Q: What chemical problem does this site on L-dopachrome isomerase from Valvatida pose for a nanobody?

A: Its helices, strands and loops mix charged and polar groups with aromatic and aliphatic side chains. A binder has to cover nonpolar surface without stranding polar groups that give up their water.

Q: Here are the sequences, numbered sequentially rather than by an antibody scheme.

Target: MPVLKIITNIPKGEMASDLELKLSNKLKECITQWKEQYFTIWLLPGQRIIRGRDNSPNAIIELYCCAAFNDTETNRQITRLLIEFSSKELGIAQDRMSVLLYRLKSDCVGLANGTLVSDLVPEHTDLHRLSS

Starting nanobody: QVQLQESGGGLVQAGGSLRLTCALSERNPYLNIMGWFRQPPGKEREFVASLDWDDGSTHYTDSVKGRFTISRDNAENTLYLQMNSLKTEDTAVYYCAAAMNLKNPGAEYYAYWGQGTQVTVSS

Predicted complex (target, then binder):
């Protein structure tokens, strides 16, 4: 159940009206084993955030996922794709963004009717591979 | 937890047909990818066919395309594999399995498995 969260000082009115859908499509490239129906896209525009003592455009991108982020080279590719895409869409310089990848334990993610993700995914499954 | 039980295996002559049945004890809305796998004698388990229970889309391994048909009956909680034009190479233990709705899940992504039913195709 991937969650993509973007925290930025870019105002909502400066964002494309379909930005959430564009981000969902980009996330499909990053988390190849999850279908879009499991994605949550969470934008926090207009936030009071600074980077390096500077309030110019900036963002933090957070990606939460189960059974993910266990391979450094895959992580490099995911963070590159997210920064490049978000820079283009938001008009933020790439060096003013960072990506935080959060490994969720599958038995710590709850779904409807008391189901845990660990009930659905076999042990040691990796669900976020890009093609190498 | 969902339990899967295969039936309908047996001995059949080459060119014959069999229909495998997989009974599900319950439907889990998160486990909507159903698959058939087989293990030939002395070989590793291999993918045969899959079906998305919600939208009905199907996938087949190349060696069974045009001969095998995967289908479901929602009212009976039952998955089928219709096997036509059987060949001796189709001899295997056949398993049904369930997975969450992931893109093209390999066997390692299937969380629940039946015990298997033997299919033997004689020449």
């Amino acid at each position: 159940m991937p969650v993509l969260k973007i925290i930025t000082n870019i105002p909502k009115g400066e964002m494309a009206s379909d930005l959430e859908l564009k981000l969902s499509n980009k996330l499909k490239e990053c988390i190849t084993q999850w279908k879009e129906q499991y994605f949550t896209i969470w934008l926090l525009p207009g936030q009071r955030i600074i980077r390096g003592r500077d309030n110019s455009p900036n963002a933090i991108i957070e990606l939460y996922c189960c059974a993910a982020f266990n391979d450094t080279e895959t992580n490099r590719q995911i963070t590159r794709l997210l920064i490049e895409f978000s820079s283009k869409e938001l008009g933020i310089a790439q060096d003013r963004m960072s990506v935080l990848l959060y490994r969720l334990k599958s038995d710590c993610v709850g779904l409807a009717n008391g189901t845990l993700v660990s009930d659905l995914v076999p042990e040691h499954t990796d669900l976020h591979r890009l093609s190498s | 937890q969902v339990q899967l039980q295969e039936s309908g295996g047996g001995l059949v002559q080459a060119g014959g047909s069999l229909r495998l049945t997989c009974a599900l004890s319950e439907r889990n809305p998160y486990l909507n990818i159903m698959g058939w796998f087989r293990q030939p004698p002395g070989k590793e388990r291999e993918f045969v066919a899959s079906l998305d229970w919600d939208d009905g889309s199907t996938h087949y391994t190349d060696s069974v395309k045009g001969r095998f048909t995967i289908s479901r009956d929602n009212a009976e909680n039952t998955l089928y594999l219709q096997m036509n034009s059987l060949k001796t190479e189709d001899t295997a233990v056949y398993y049904c399995a369930a997975a969450m709705n992931l893109k093209n899940p390999g066997a390692e992504y299937y969380a629940y498995w039946g015990q298997g039913t033997q299919v033997t195709v004689s020449s």

Each design edits the incumbent, the best binder so far. What are the answers based on?

A: Structures and outcomes alike are computed, with each effect inferred by comparing predicted interfaces, and nothing is measured. The starting nanobody has no reliable placement on the target.

Q: Is the binder edit Y30→W/A111→Y a gain-of-affinity change?

A: No, it reduces predicted affinity. It adds aromatic bulk to CDR1 and CDR3, but the binder's position remains uncertain, so no contact explains the loss. The start remains the incumbent.

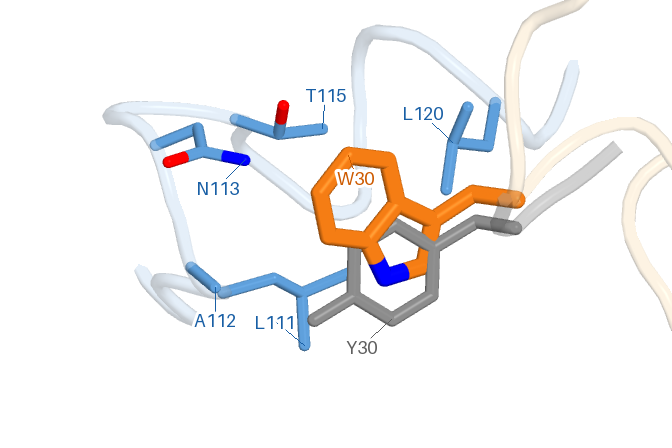
Y30→W near target L111, A112 and L120, with the old side chain gray, the new one orange and target residues blue. The close-ups each come from a single predicted structure, whose polar contacts are dashed; a bond that most other predictions lack is treated as absent in the text.

Q: Weaker or stronger: the binder with Y109→R?

A: Weaker, by prediction. A flexible cation replaces an aromatic ring in CDR3. Neither version docks convincingly, which leaves the cause open, and the edit is dropped.

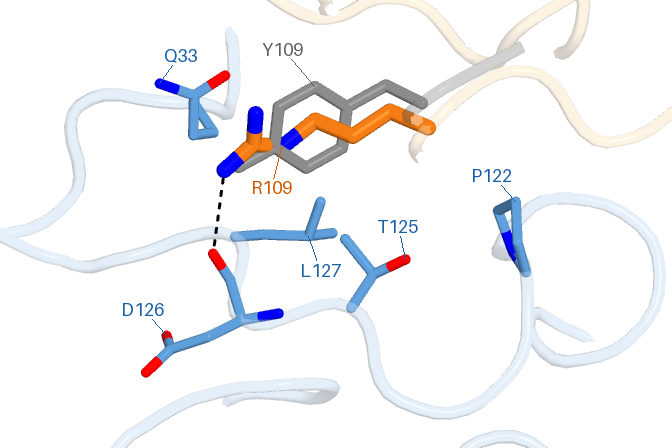
Y109→R with target Q33, P122 and T125.

Q: Rate L31→V/Y109→H as positive, negative or null for affinity.

A: Negative, most likely. CDR1 gets a shorter, branched side chain and CDR3 a smaller, more polar ring. Without a dependable pose neither can be blamed, and the incumbent stays.

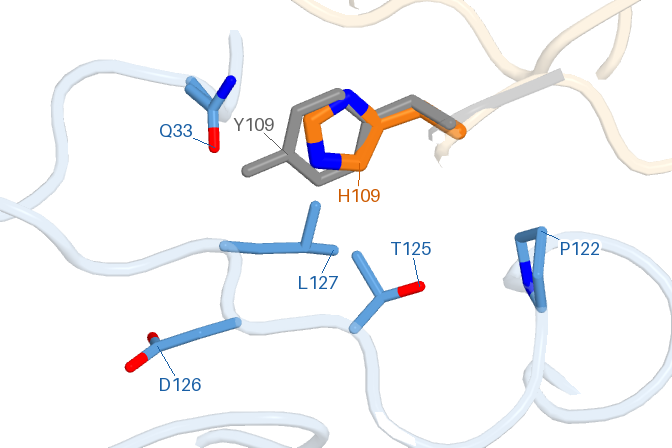
Y109→H beside target Q33, P122 and T125.

Q: Does D52→E/Y109→F gain affinity?

A: No, predicted affinity is about unchanged. The CDR2 acid grows by a methylene and the CDR3 ring loses its hydroxyl. These conservative edits leave the placement unresolved and are not kept.

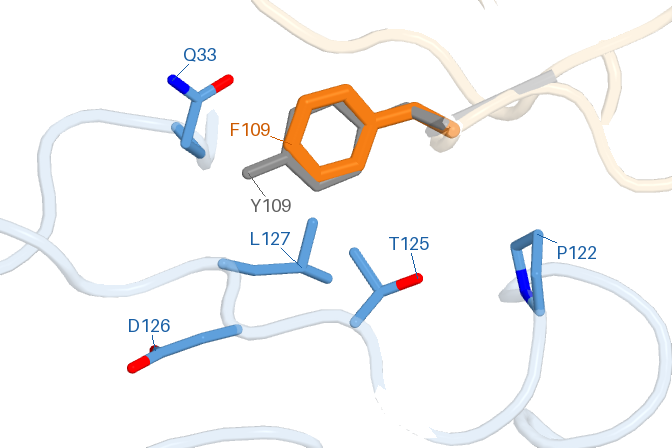
Y109→F near target Q33, P122 and T125.

Q: Is the binder weaker or stronger with Y110→G?

A: Weaker in the prediction. Glycine removes a ring and may loosen CDR3, though there are no trustworthy contacts to check that against. Y110 stays.

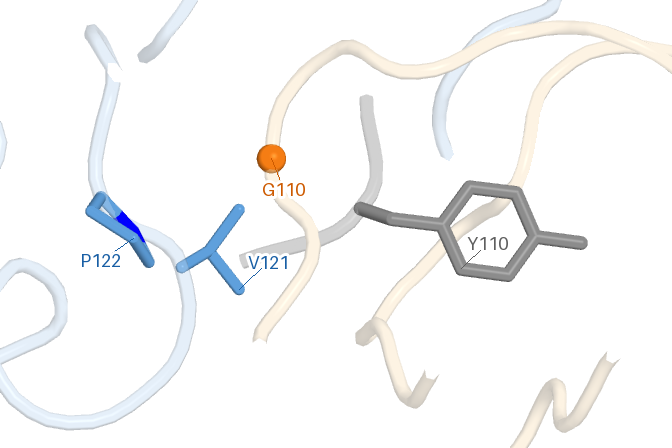
Y110→G near target V121 and P122, with the old binder laid onto the new pose.

Q: How does N101→D/K103→D rate for affinity?

A: Positive, most likely, and it becomes the incumbent. A defined pose now appears. In CDR3, D101 lies against target K35 and forms a salt bridge with it. D103 pairs with target K28 and K35, rests against the latter, and makes a backbone-to-backbone hydrogen bond with target Q33.

Replacing an amide and a cation with acids plausibly suits this lysine-bearing patch, where K103 could have been repelled. The edits arrive together, so they share the credit.

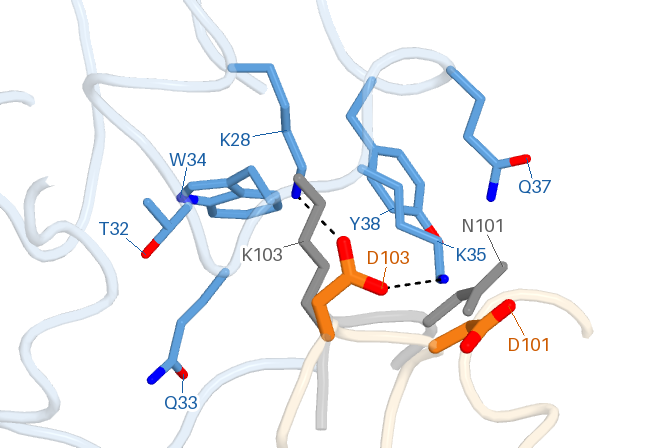
N101→D/K103→D with target K28, Q33 and K35.

Q: Is L102→F a gain-of-affinity substitution?

A: Yes, predicted affinity improves, and the edit is carried forward. Between the new CDR3 acids, L102 touches target W34 and L127. F102 keeps W34 and exchanges L127 for Q33 and V121, suggesting that a broad, flat ring fills this space better.

Its neighbours adjust too. Binder M100 moves from target Y38 to V117 and V121, while target K35 loses its contacts with binder D103 and gains a salt bridge with binder D52.

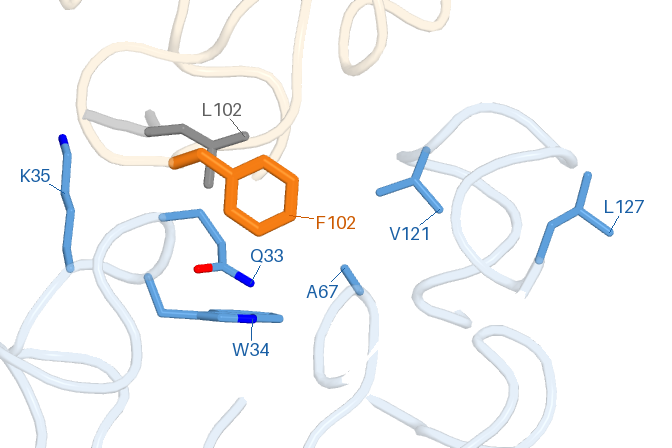
L102→F among target Q33, W34, V121 and L127.

Q: Weaker or stronger with Y112→F?

A: Stronger, as modelled, so this is the new incumbent. Binder Y112 in CDR3 hydrogen-bonds to the backbone of target D119, whereas F112 only grazes that residue. Binder Y109 also eases away from target T125. The contacts don't explain the gain, though the hydroxyl's bond may not repay the cost of shedding water.

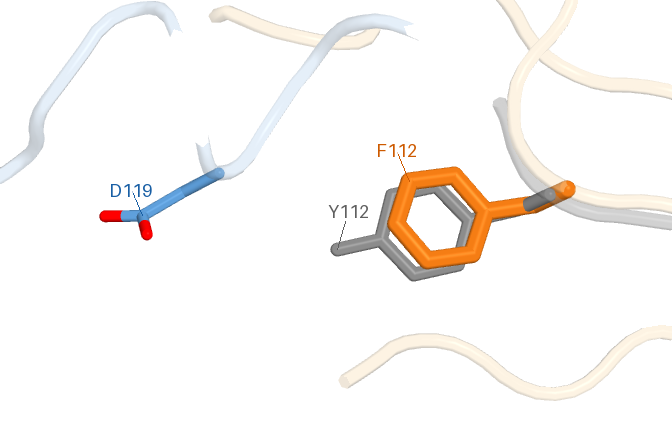
Y112→F next to target D119.

Q: Rate Y109→F alone on this incumbent.

A: Null for affinity, most likely. Y109 skims target Q33, A67, P122 and T125, while F109 settles against Q33. The hydroxyl seems to matter little here, and the incumbent is unchanged.

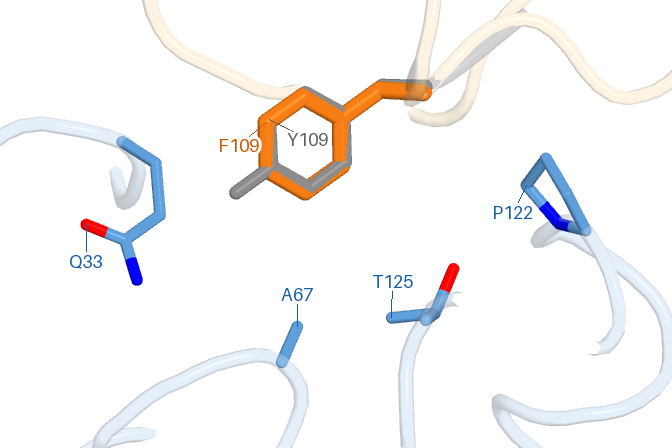
Y109→F with target Q33, A67, P122 and T125.

Q: Does F102→I improve affinity?

A: No, predicted affinity falls sharply. F102 sits against target Q33, W34 and V121, but with isoleucine the binder can no longer be placed reliably. Leucine supports a pose here, so greasiness alone seems insufficient, and branching next to the backbone may be a poor fit. F102 stays.

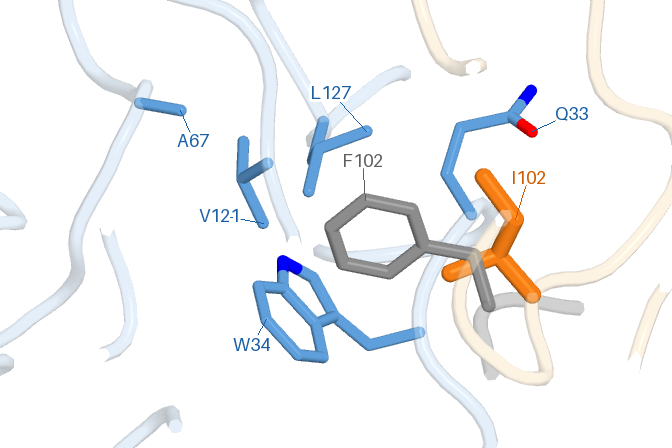
F102→I near target Q33, W34 and V121.

Q: Weaker or stronger: Y30→I/Y109→Q?

A: Much weaker, by prediction, and it is set aside. In the incumbent, Y30 of CDR1 covers target L111 and L120 and hydrogen-bonds to the backbone of target A112, while Y109 makes only light contacts. With both rings gone, the pose becomes uncertain. Isoleucine cannot reproduce that bond or the ring's reach, which makes position 30 a suspect, but the edits are not separated.

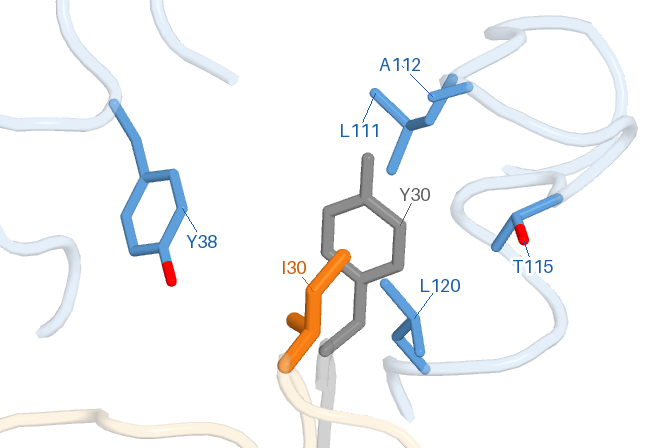
Y30→I near target L111, A112 and L120.

Q: Is E108→D positive, negative or null?

A: Strongly negative for predicted affinity. The backbone of E108 in CDR3 hydrogen-bonds to target H124. D108 loses that bond and only brushes target P122 and T125, although binder F112 moves closer to target D119. Since the charge is the same, the shorter side chain probably changes how the loop sits. E108 is retained.

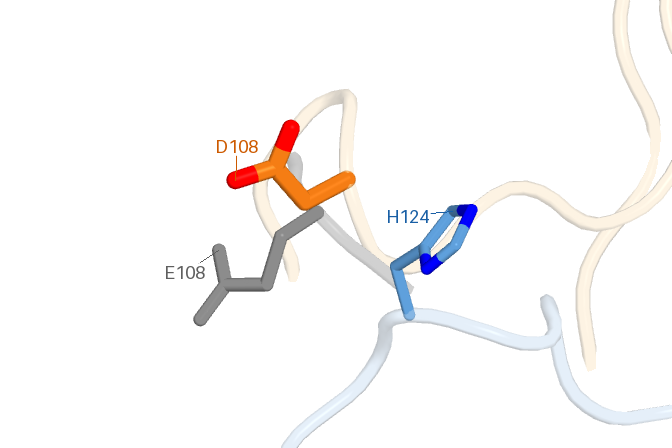
E108→D beside target H124.

Q: Is D101→H/F102→Y a gain in affinity?

A: No, the predicted loss is large, and the incumbent stands. Like D101, H101 rests on target K35 and Y38 and hydrogen-bonds to Q37 and Y38, but a backbone hydrogen bond to K35 replaces the salt bridge. Y102 keeps target Q33 and W34 and loses V121. Binder F112 picks up target L120.

The missing charge, a hydroxyl in nonpolar surroundings, or both could be responsible.

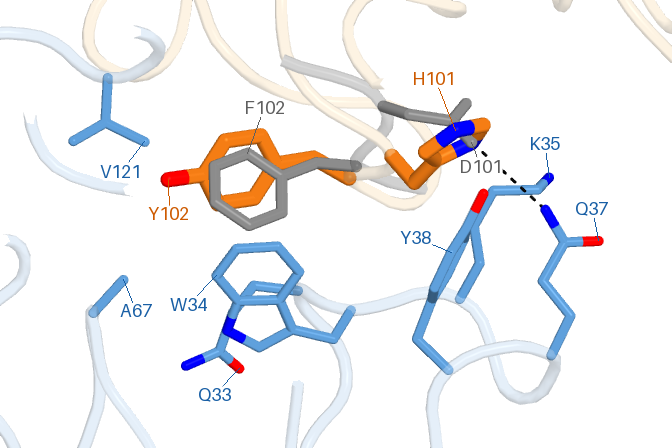
D101→H/F102→Y with target W34, K35, Q37, Y38 and V121.

Q: Weaker or stronger with L31→Q?

A: Far weaker in the model, so L31 stays. Both CDR1 side chains contact target L120, but a polar amide is probably a poor partner for leucine. The hydrogen bond from binder E108 to target H124 also disappears. New contacts from binder Y30, F102 and Y109 to target Y38, L127 and T125, respectively, apparently don't compensate.

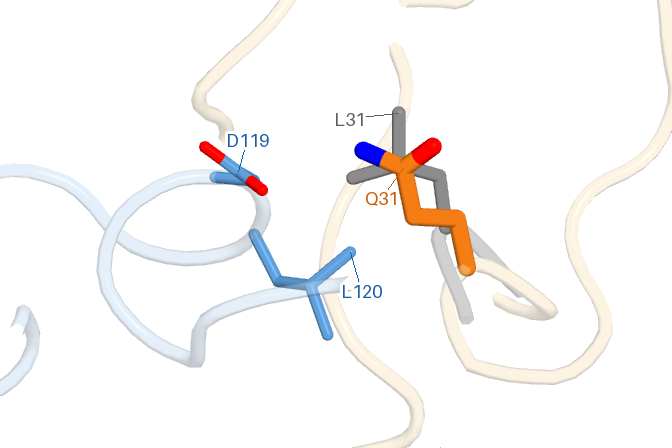
L31→Q with target D119 and L120.

Q: Rate N32→R/F112→H for affinity.

A: Strongly negative, most likely, and it is not kept. In CDR1, N32 grazes target K35 and R32 grazes Q37. H112 restores the hydrogen bond to the backbone of target D119. Binder Q1 also bonds to D119, and binder Y30 and M100 reach target M1 and Y38, respectively.

However, Y30 loses its bond to target A112, M100 leaves target V117, and the salt bridge from binder D52 to target K35 breaks. An arginine near that lysine may disturb the charge pairing, though its effect is not isolated from the histidine's.

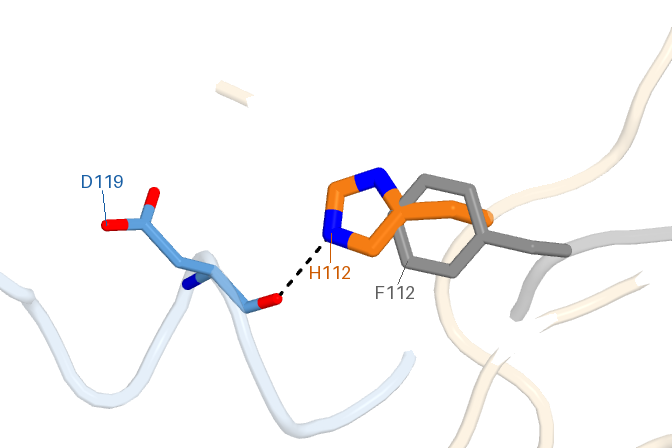
F112→H next to target D119.

Q: Does N28→T/Y109→F gain affinity?

A: Yes, predicted affinity improves, and both edits join the incumbent. Binder position 28 in CDR1 only brushes target L120, before and after. F109 trades tyrosine's light contacts for a firmer one with target Q33.

Y109→F alone is neutral on the same background, so the gain points to T28, by itself or together with F109. Threonine may help shape CDR1, but its contacts offer no explanation.

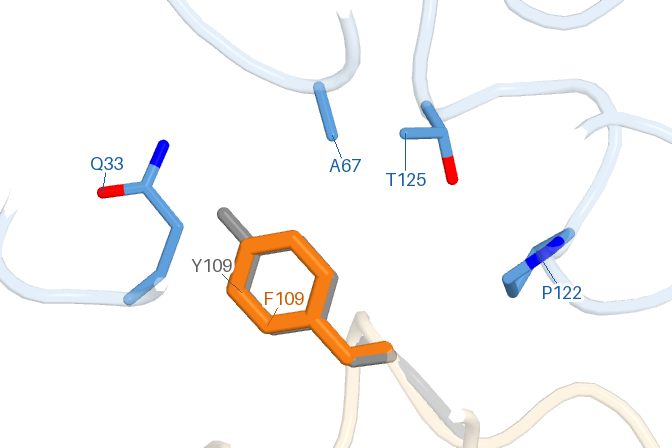
Y109→F among target Q33, A67, P122 and T125.

Q: Weaker or stronger: the binder with D103→L/F109→L?

A: Much weaker, as predicted, with no dependable pose left. In the incumbent, D103 forms a salt bridge with target K28 and a backbone bond with target Q33, which F109 also touches. Leucine cannot pair with lysine at 103 and offers no flat ring at 109. Either could contribute, and neither is kept.

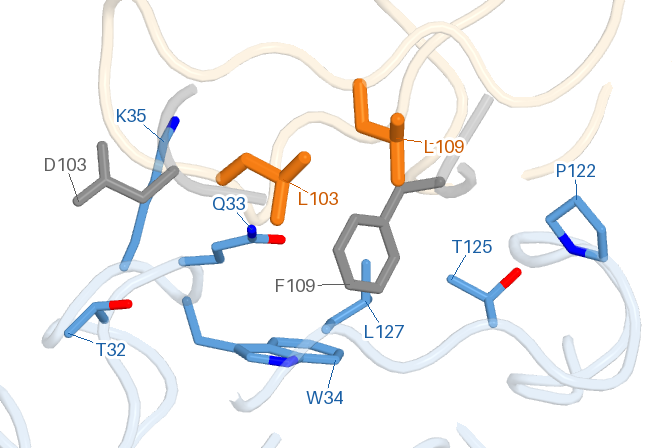
D103→L/F109→L near target Q33, W34, K35 and P122.

Q: Which design is best overall?

A: The one carrying N28→T/N101→D/L102→F/K103→D/Y109→F/Y112→F. It is predicted to be far better than the start, with a confidently modelled interface.

Final nanobody: QVQLQESGGGLVQAGGSLRLTCALSERTPYLNIMGWFRQPPGKEREFVASLDWDDGSTHYTDSVKGRFTISRDNAENTLYLQMNSLKTEDTAVYYCAAAMDFDNPGAEFYAFWGQGTQVTVSS

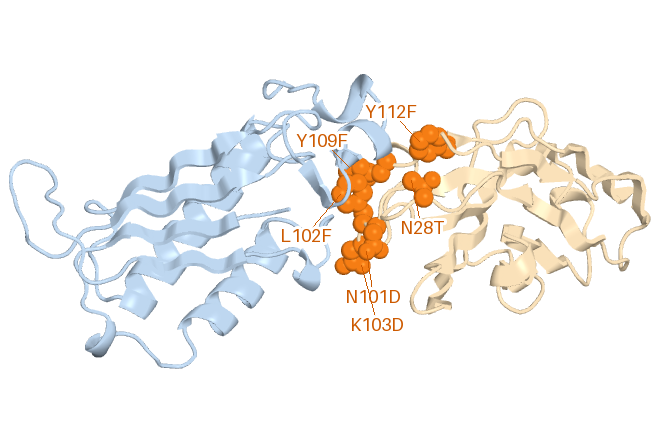
The whole final complex, with the target pale blue, the binder pale orange and side chains that differ from the start as orange spheres.

Q: What does this target want from a binder?

A: The predictions favor a CDR3 that alternates nonpolar and acidic side chains from 100 to 103. Binder M100 covers target W34, V117, L120 and V121, and F102 fits against Q33, W34, A67 and V121, where phenylalanine does better than leucine or isoleucine. Binder D101 and D52 pair with target K35, D101 also hydrogen-bonds to Q37 and Y38, and binder D103 pairs with target K28.

Around that core, they favor keeping binder Y30 against target Y38, L111 and L120, leucine at 31, and glutamate at 108, whose backbone bonds to target H124. Small binder A111 lies against target V121 and P122. Position 109 accepts phenylalanine or tyrosine, phenylalanine is preferred at 112, and threonine appears helpful at 28.

The clearest things to avoid are isoleucine at 102, glutamine at 31 and aspartate at 108. Removing the CDR3 acids, replacing Y30 or putting arginine at 32 also looks risky, though that evidence comes from paired edits. An extra hydrogen bond does not by itself raise predicted affinity, and matching charge and shape appears to count for more.